# A helical minibinder against a DUF2628 protein

The target was a DUF2628 domain-containing protein from Alphaproteobacteria, and the sequence used may represent just one domain.

Target sequence: MLTYCILRKKNDKNDLKILETGFSLSAFIFGPIWGVFKRLWLFSIIGFSLFFFSKLIYKETNLFYIFYLFSSISSFFWGFFARDLLILKLIENNFYPVKHINATSKENAIVQFLSEERNE

Its site combined a helical surface, running from Phe80 to Glu92, with an adjoining strand from Phe95 to His100 and nearby loops. A 67-residue minibinder lay across this site, making contact through its first helix.

Starting design: MKKFFKKFFEKFFKKRAHFFLLFAYLYWELKEKKDKKKKIKAKKIFLKYFSSGNPSSFEEFKKEVDK

Modelled complex:
């Protein structure tokens, strides 16, 4: 059972996008690499820059605990927010959020959304 | 023990998902509105609904922002 976010295109109300929400283990593991894969270029550049900067701090101070702490925080950020960033990317492409649907699959989320819309 | 942590994390993620839905709609409205005064109004409305903590308030939030 997952929570799906339903987005509708401003110019074409028949154009629906359904995205999963919640924690992404893939984004947690892969971090900025996952962002490149999903074409989240700005956030991927920021992630790589932070990784590089933390490596420079480690080299200067030789405090590897700070590097690991920073890396852990970054990994949780990607895990918690990666799917949210995909939703924001769609909003930039003229989609607006309509509602969340709890469903067992993407197909069931579509059916449930259309059923609820018809009854309104 | 597992049941307690599962229930706590479900509640936490549900509440987080609701607040992100509010934020996502605010983001869309700020993108669509060109009037700085209307943008400030939308931000104030978001802060009102965010601070209230009411997870069922999304439809009310949409109506107030779209005024």
């Amino acid at each position: 059972m997952l929570t799906y976010c339903i987005l509708r295109k401003k110019n074409d109300k028949n154009d629906l996008k359904i995205l999963e929400t919640g924690f992404s283990l893939s984004a947690f593991i892969f971090g900025p690499i996952w962002g490149v894969f999903k074409r989240l270029w700005l956030f991927s550049i920021i992630g790589f820059s932070l990784f590089f900067f933390s490596k420079l701090i480690y080299k200067e101070t030789n405090l590897f605990y700070i590097f690991y702490l920073f890396s852990s925080i970054s990994s949780f950020f990607w895990g918690f927010f990666a799917r949210d960033l995909l939703i924001l990317k769609l909003i930039e492409n003229n989609f607006y959020p309509v509602k969340h649907i709890n469903a067992t699959s993407k197909e069931n989320a579509i059916v449930q959304f259309l059923s609820e819309e018809r009854n309104e | 023990m597992k049941k307690f942590f599962k229930k706590f994390f479900e509640k936490f993620f549900k509440k987080r998902a609701h607040f992100f839905l509010l934020f996502a709609y605010l983001y869309w409205e700020l993108k669509e509105k060109k009037d700085k005064k209307k943008k400030i109004k939308a931000k104030k409305i978001f802060l009102k609904y965010f601070s209230s903590g009411n997870p069922s308030s999304f439809e009310e939030f949409k109506k107030e922002v779209d005024k």

All structures and binding effects were computed, not measured, and could be mistaken. Each mutant was built on the best design so far, the incumbent, and compared with it. Edits always refer to the binder.

## R16F/L21N/A24H

With R16F/L21N/A24H, predicted binding dropped sharply, and no reliable pose emerged. In the starting design, binder Arg16 formed a salt bridge with target Asp84, hydrogen-bonded to the Phe80 backbone and rested against Phe81. Binder Leu21 and Ala24 touched target His100 and Pro97, respectively. The three edits could not be judged separately.

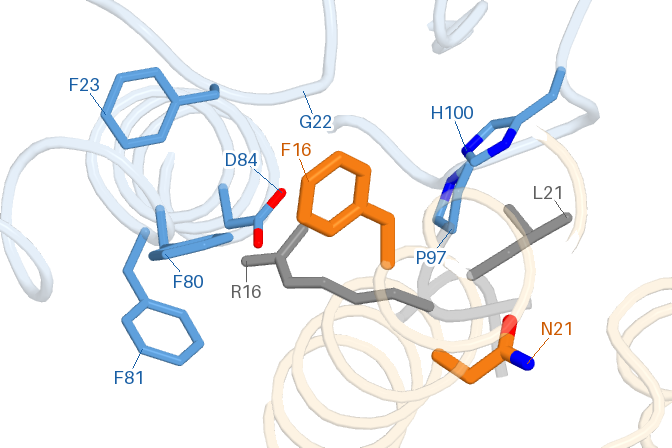
R16F and L21N overlaid on the earlier pose near target Phe80, Asp84 and His100, with old side chains gray, new ones orange and target residues blue. Only one of the repeated predictions is pictured each time, with dashes for its possible hydrogen bonds; only those that persist from model to model count as bonds in the text.

## R16Q/F20Y/E32Y

R16Q/F20Y/E32Y behaved in the model as a severely compromised binder. It removed the charges behind two salt bridges, binder Arg16 to target Asp84 and binder Glu32 to target Lys10. It also added a hydroxyl to Phe20, which had lain against target Asp84, Ile87 and Leu88. The complex could not be placed confidently.

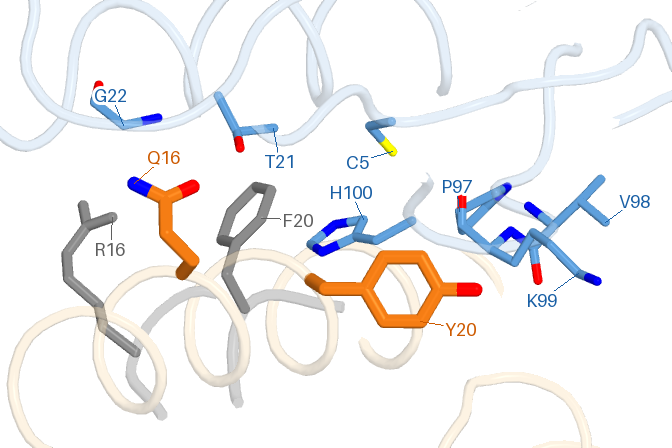
R16Q and F20Y overlaid on the earlier pose, with target Thr21, Pro97 and His100.

## R16F

Set against the incumbent, R16F alone was far inferior in predicted binding. No dependable pose remained. Phenylalanine offers bulk but neither a positive charge for target Asp84 nor a side-chain donor for the Phe80 backbone, so these polar contacts were probably essential.

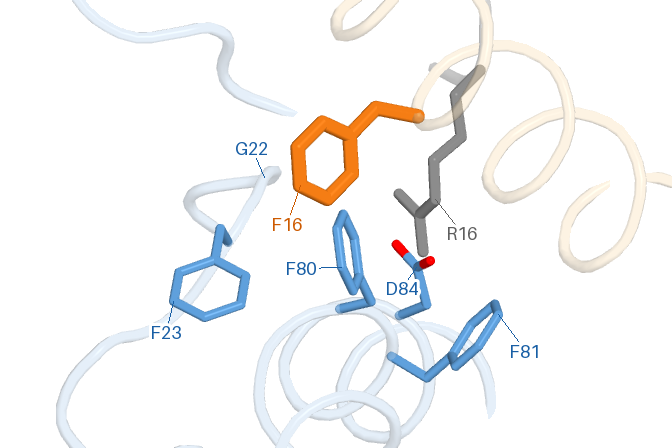
R16F overlaid on the earlier pose beside target Phe80, Phe81 and Asp84.

## F13S/R16E/Y25F

F13S/R16E/Y25F was expected to weaken the complex greatly. Its geometry was left uncertain. Glu16 would bring a negative charge toward target Asp84, and Ser13 gave up the ring that had touched target Phe80. Any effect of trimming the hydroxyl from binder Tyr25, beside target Pro97, was obscured.

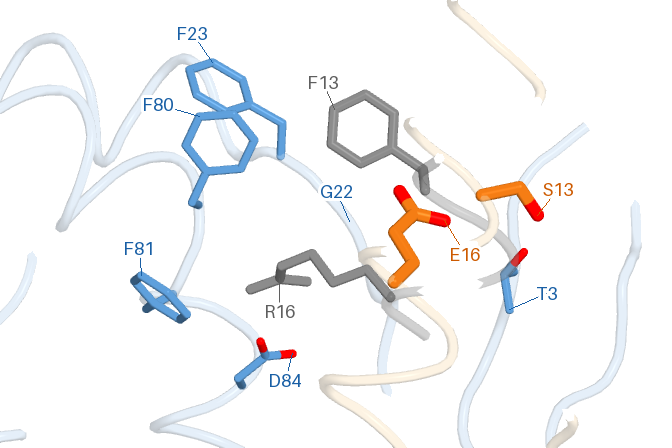
R16E and F13S overlaid on the earlier pose near target Phe23, Phe80 and Asp84.

## F13H/R16F/W28Y

Modelled binding fell steeply with F13H/R16F/W28Y, and no credible pose was found. Binder Phe13 had met target Phe80, while Trp28 had covered target Ile91, Phe95 and Tyr96. Because R16F alone produced a similar loss, the mutant said little about either accompanying edit.

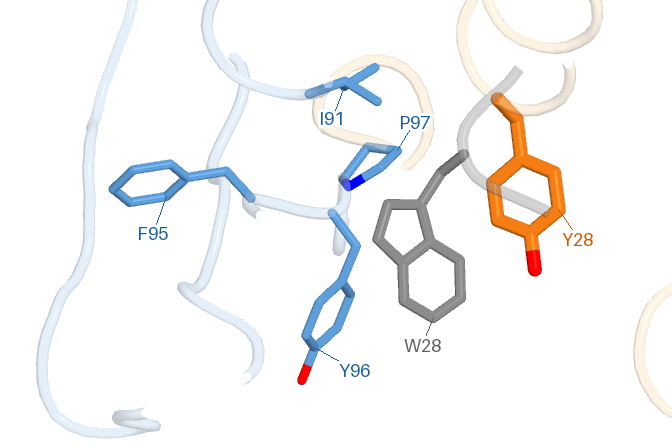
W28Y overlaid on the earlier pose beside target Ile91, Phe95, Tyr96 and Pro97.

## F20M/A24H/W28Y

F20M/A24H/W28Y was predicted to be an improved binder and became the incumbent. Where binder Ala24 had touched only target Pro97, histidine also reached Ile87 and Leu88 and hydrogen-bonded to Asp84. Binder Met20 lay against target Phe81 and Asp84, giving up the Ile87 and Leu88 contacts of the former phenylalanine.

Binder Tyr28 kept the tryptophan's partners and added target Pro97. Elsewhere, binder Phe12 and Arg16 gained packing against target Phe80, and binder Phe58 against Tyr96. The new side chains may have fitted as a set, and none could take sole credit.

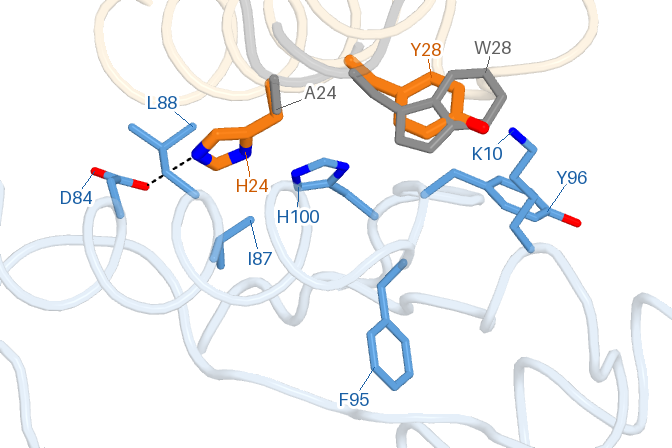
W28Y and A24H among target Asp84, Ile87, Leu88 and Tyr96.

## Y28E

Beside the new incumbent, Y28E was far inferior in computed binding. The model no longer settled on a pose. Binder Tyr28 had covered target Ile91, Phe95, Tyr96 and Pro97, a largely nonpolar patch that would probably compensate poorly for stripping water from a carboxylate.

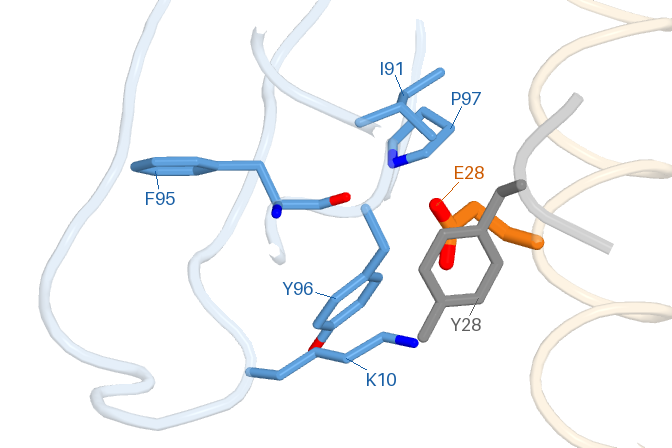
Y28E near target Ile91, Phe95, Tyr96 and Pro97.

## K7E/R16H/Y27L

K7E/R16H/Y27L was expected to destabilize the complex severely, and its pose was unreliable. Histidine, shorter than arginine and usually neutral, was an unlikely salt-bridge partner for target Asp84. Leucine could not reproduce the hydrogen bond to target Glu92 made by binder Tyr27, which had also touched Leu88 and Ile91. Binder Lys7 had no persistent contact.

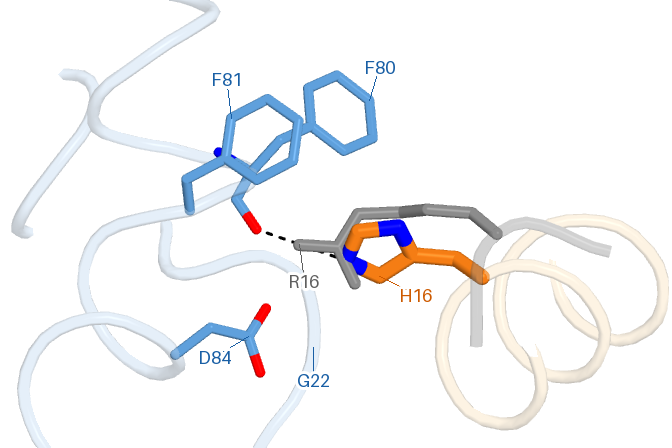
R16H beside target Phe80, Phe81 and Asp84.

## F58K

F58K lowered predicted binding and left the placement in doubt. Phe58, in the binder's third helix, had rested on target Tyr96 and Val98 and made a backbone-to-backbone hydrogen bond with Val98. Lysine could in principle make that bond too, so the missing ring or added charge was the likelier cause.

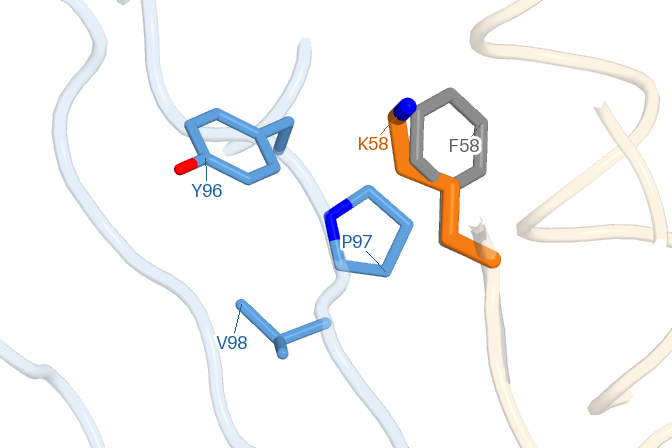
F58K beside target Tyr96, Pro97 and Val98.

## H24A

The reversion H24A behaved computationally as a compromised binder, with no trustworthy pose. Alanine could neither hydrogen-bond to target Asp84 nor span Ile87, Leu88 and Pro97. This isolated a contribution from binder His24, at least alongside Met20 and Tyr28.

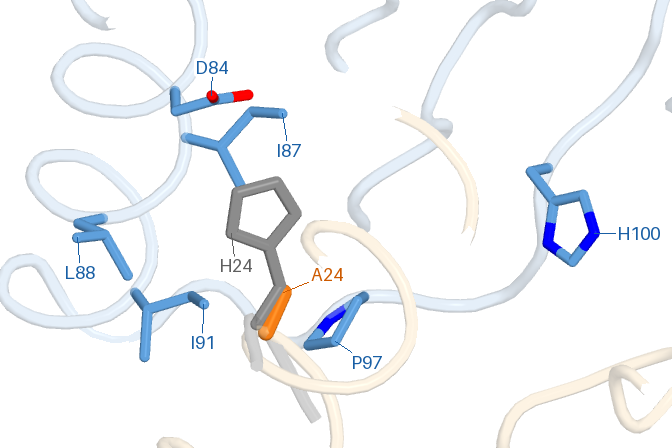
H24A near target Asp84, Ile87, Leu88 and Pro97.

## L21N

L21N proved superior to the incumbent in predicted binding and was carried forward. Asparagine touched target His100 as leucine had, while binder Tyr25 gained a hydrogen bond to that histidine. A more polar neighbor may have favored this pairing. In the first mutant, R16F had presumably masked any benefit.

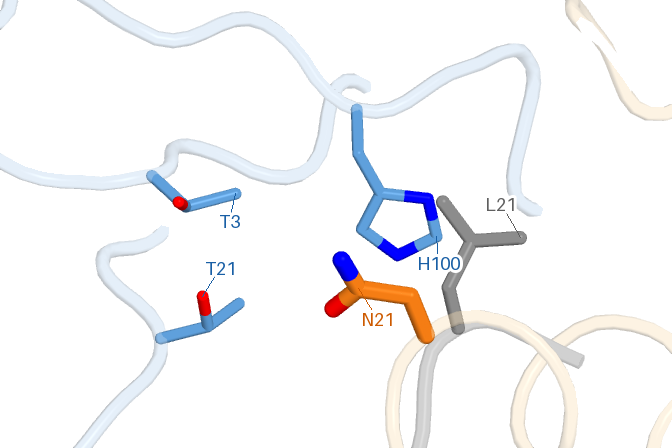
L21N near target Thr3, Thr21 and His100.

## R16F/K36E/P55M

R16F/K36E/P55M was expected to weaken the complex drastically. No convincing pose resulted. Binder Lys36 and Pro55 had no steady target contacts, whereas Arg16 engaged target Gly22, Phe80 and Asp84. Its loss was probably explanation enough.

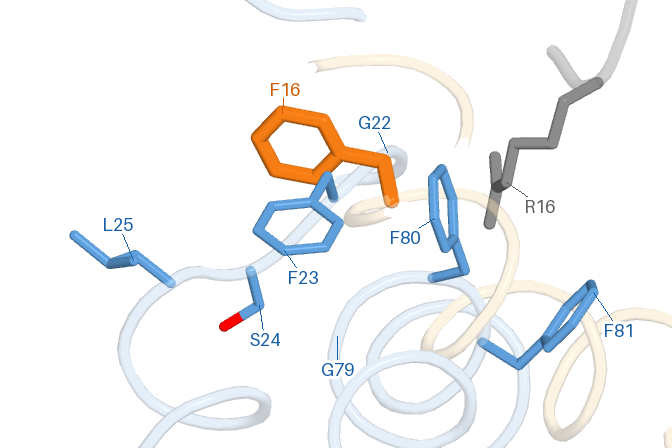
R16F overlaid on the earlier pose near target Gly22, Phe80 and Phe81.

## M1D/K38I/P55M

Predicted binding rose with M1D/K38I/P55M, and all three edits were kept. They lay at the binder's amino terminus, in its second helix and in a loop. None touched the target consistently before or after, so the contacts did not explain the gain.

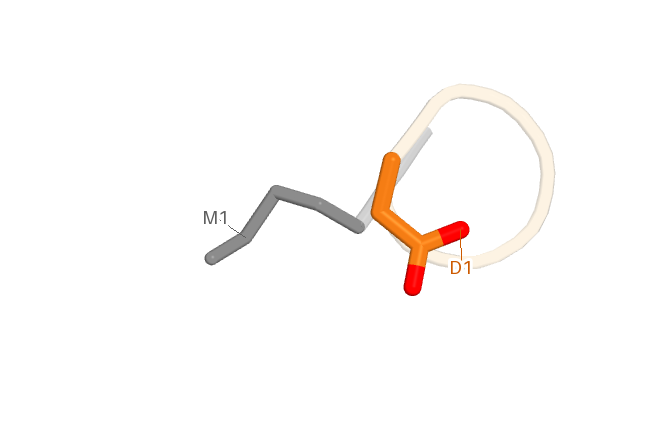
M1D, with no target residue close enough to be drawn.

## R16F

On this incumbent, R16F was modelled as a badly compromised binder, again without a reliable pose. The accumulated edits evidently could not compensate for losing the arginine's bonds to target Asp84 and the Phe80 backbone.

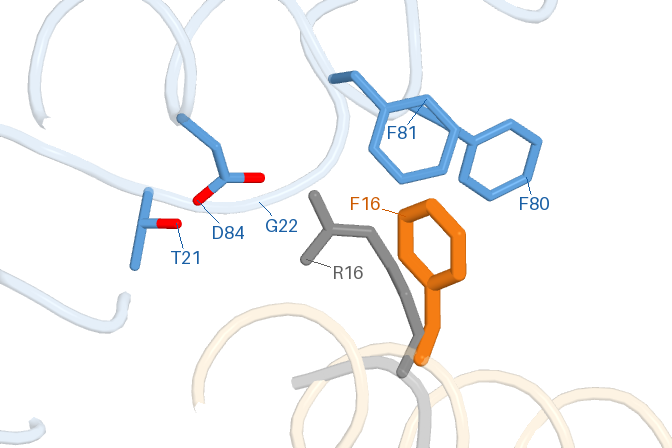
R16F overlaid on the earlier pose beside target Gly22, Phe80 and Asp84.

## N21Y/H24A/K43L

N21Y/H24A/K43L was far inferior to the incumbent in predicted binding. Binder His24 had hydrogen-bonded to both target Asp84 and His100 and touched Ile87 and Pro97; alanine retained only Pro97. Binder Tyr21 still met target His100, and position 43 remained out of contact.

More distant contacts also disappeared: binder Phe12 with target Phe80, Arg16 with Gly22, and the Lys31 hydrogen bond to Asn94. The earlier reversion implicated H24A, though the other edits may have deepened the loss.

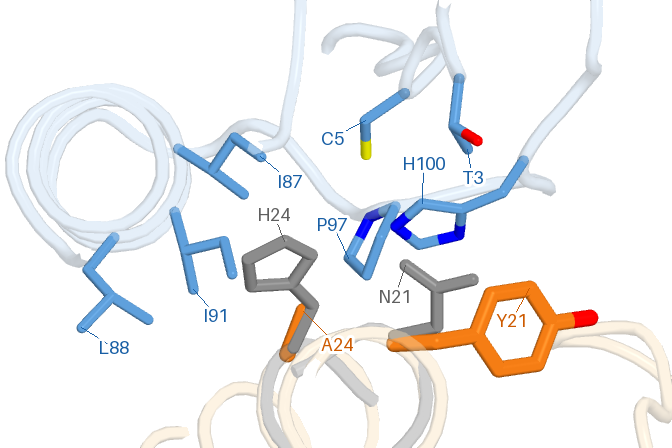
H24A and N21Y near target Ile87, Pro97 and His100.

## F23Y

F23Y was expected to leave the complex essentially unchanged and was not retained. Either ring rested on target Leu88, and the added hydroxyl found no partner on the target.

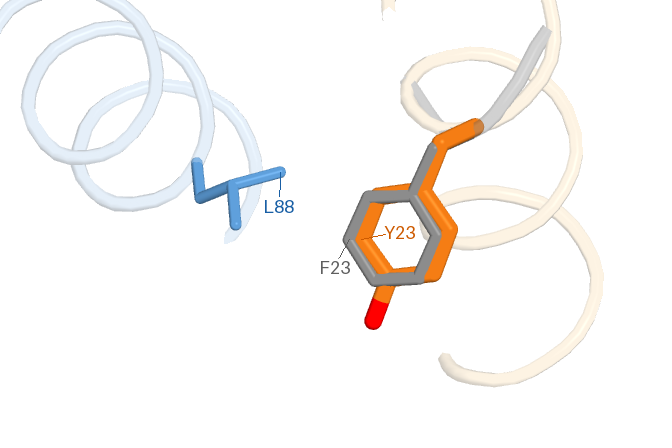
F23Y beside target Leu88.

## A17N

With A17N, modelled binding rose, and the mutant became the incumbent. Binder Ala17 had made no lasting contact, and asparagine only grazed target Thr3 and Gly22. However, binder Arg16 gained a hydrogen bond to target Thr21, and binder Phe13 reached target Phe23. The benefit may have come indirectly, through better seating of these neighbors.

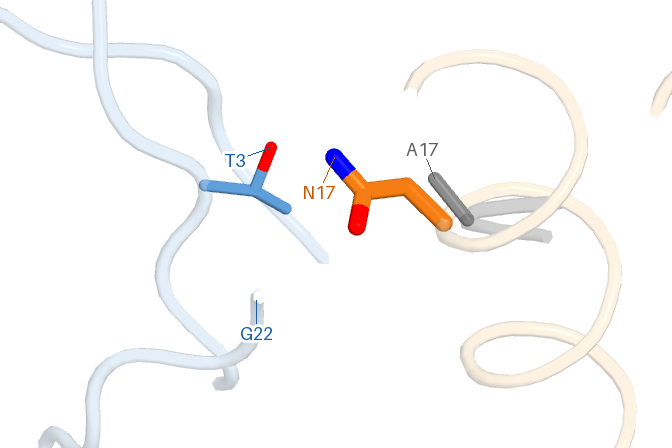
A17N near target Thr3 and Gly22.

## M20H/Y28M/F58Y

M20H/Y28M/F58Y behaved as a weaker binder in the prediction and was set aside. Binder His20 hydrogen-bonded to target Asp84 and exchanged Phe81 for Phe80. Binder Met28 kept target Tyr96 and Pro97 but lost Lys10 and Ile91, while Tyr58 preserved the backbone bond to target Val98 and added Tyr96.

Binder Phe19, Phe23 and His24 gained contacts, but Phe12 and Phe13 both left target Phe80, and Phe13 also left target Phe23. The lost packing may have outweighed the new hydrogen bond, although no edit was isolated.

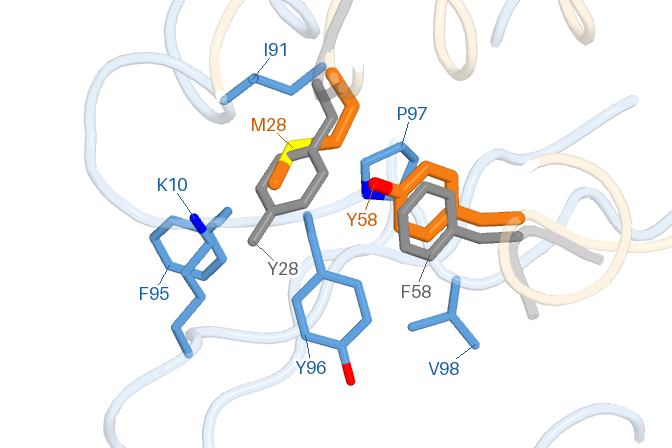
Y28M and F58Y near target Ile91, Tyr96, Pro97 and Val98.

## The final design

The best design overall carried M1D/A17N/F20M/L21N/A24H/W28Y/K38I/P55M. Its predicted binding was far better than that of the starting design, and its interface was modelled with confidence.

Final sequence: DKKFFKKFFEKFFKKRNHFMNLFHYLYYELKEKKDKKIKIKAKKIFLKYFSSGNMSSFEEFKKEVDK

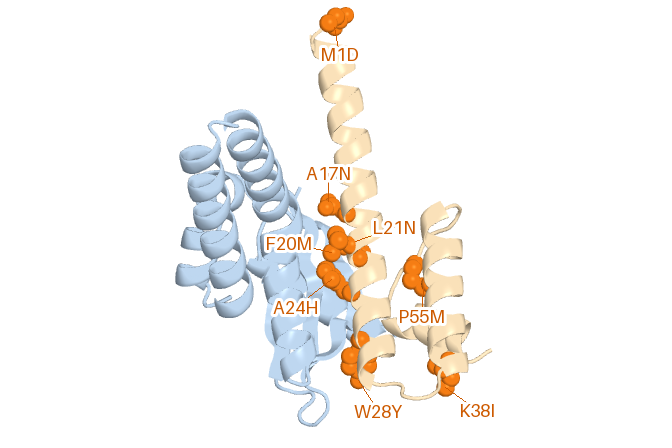
The final complex, with the target pale blue, the binder pale orange and side chains that differ from the start as orange spheres.

## What the target wants

The predictions favored two anchors around target Asp84. Binder Arg16 supplied a salt bridge to it and hydrogen bonds to target Thr21 and the Phe80 backbone. Binder His24 linked target Asp84 and His100 while covering Ile87 and Pro97.

Around these, the models favored aromatic binder side chains: Tyr28 over target Ile91, Tyr96 and Pro97, and Phe58 against Val98. Small polar asparagines helped at binder positions 17 and 21, and position 23 accepted phenylalanine or tyrosine.

Other contacts belonged to the best model but were never tested singly. Binder Phe12 and Phe13 met target Phe80, Met20 met Phe81, and Tyr25 bonded to His100. Binder Tyr27, Lys31 and Glu32 bonded to target Glu92, Asn94 and Lys10, respectively.

The predictions argued against replacing binder Arg16, shrinking His24 to alanine, or substituting glutamate at position 28 or lysine at position 58, where rings covered the target's nonpolar surface.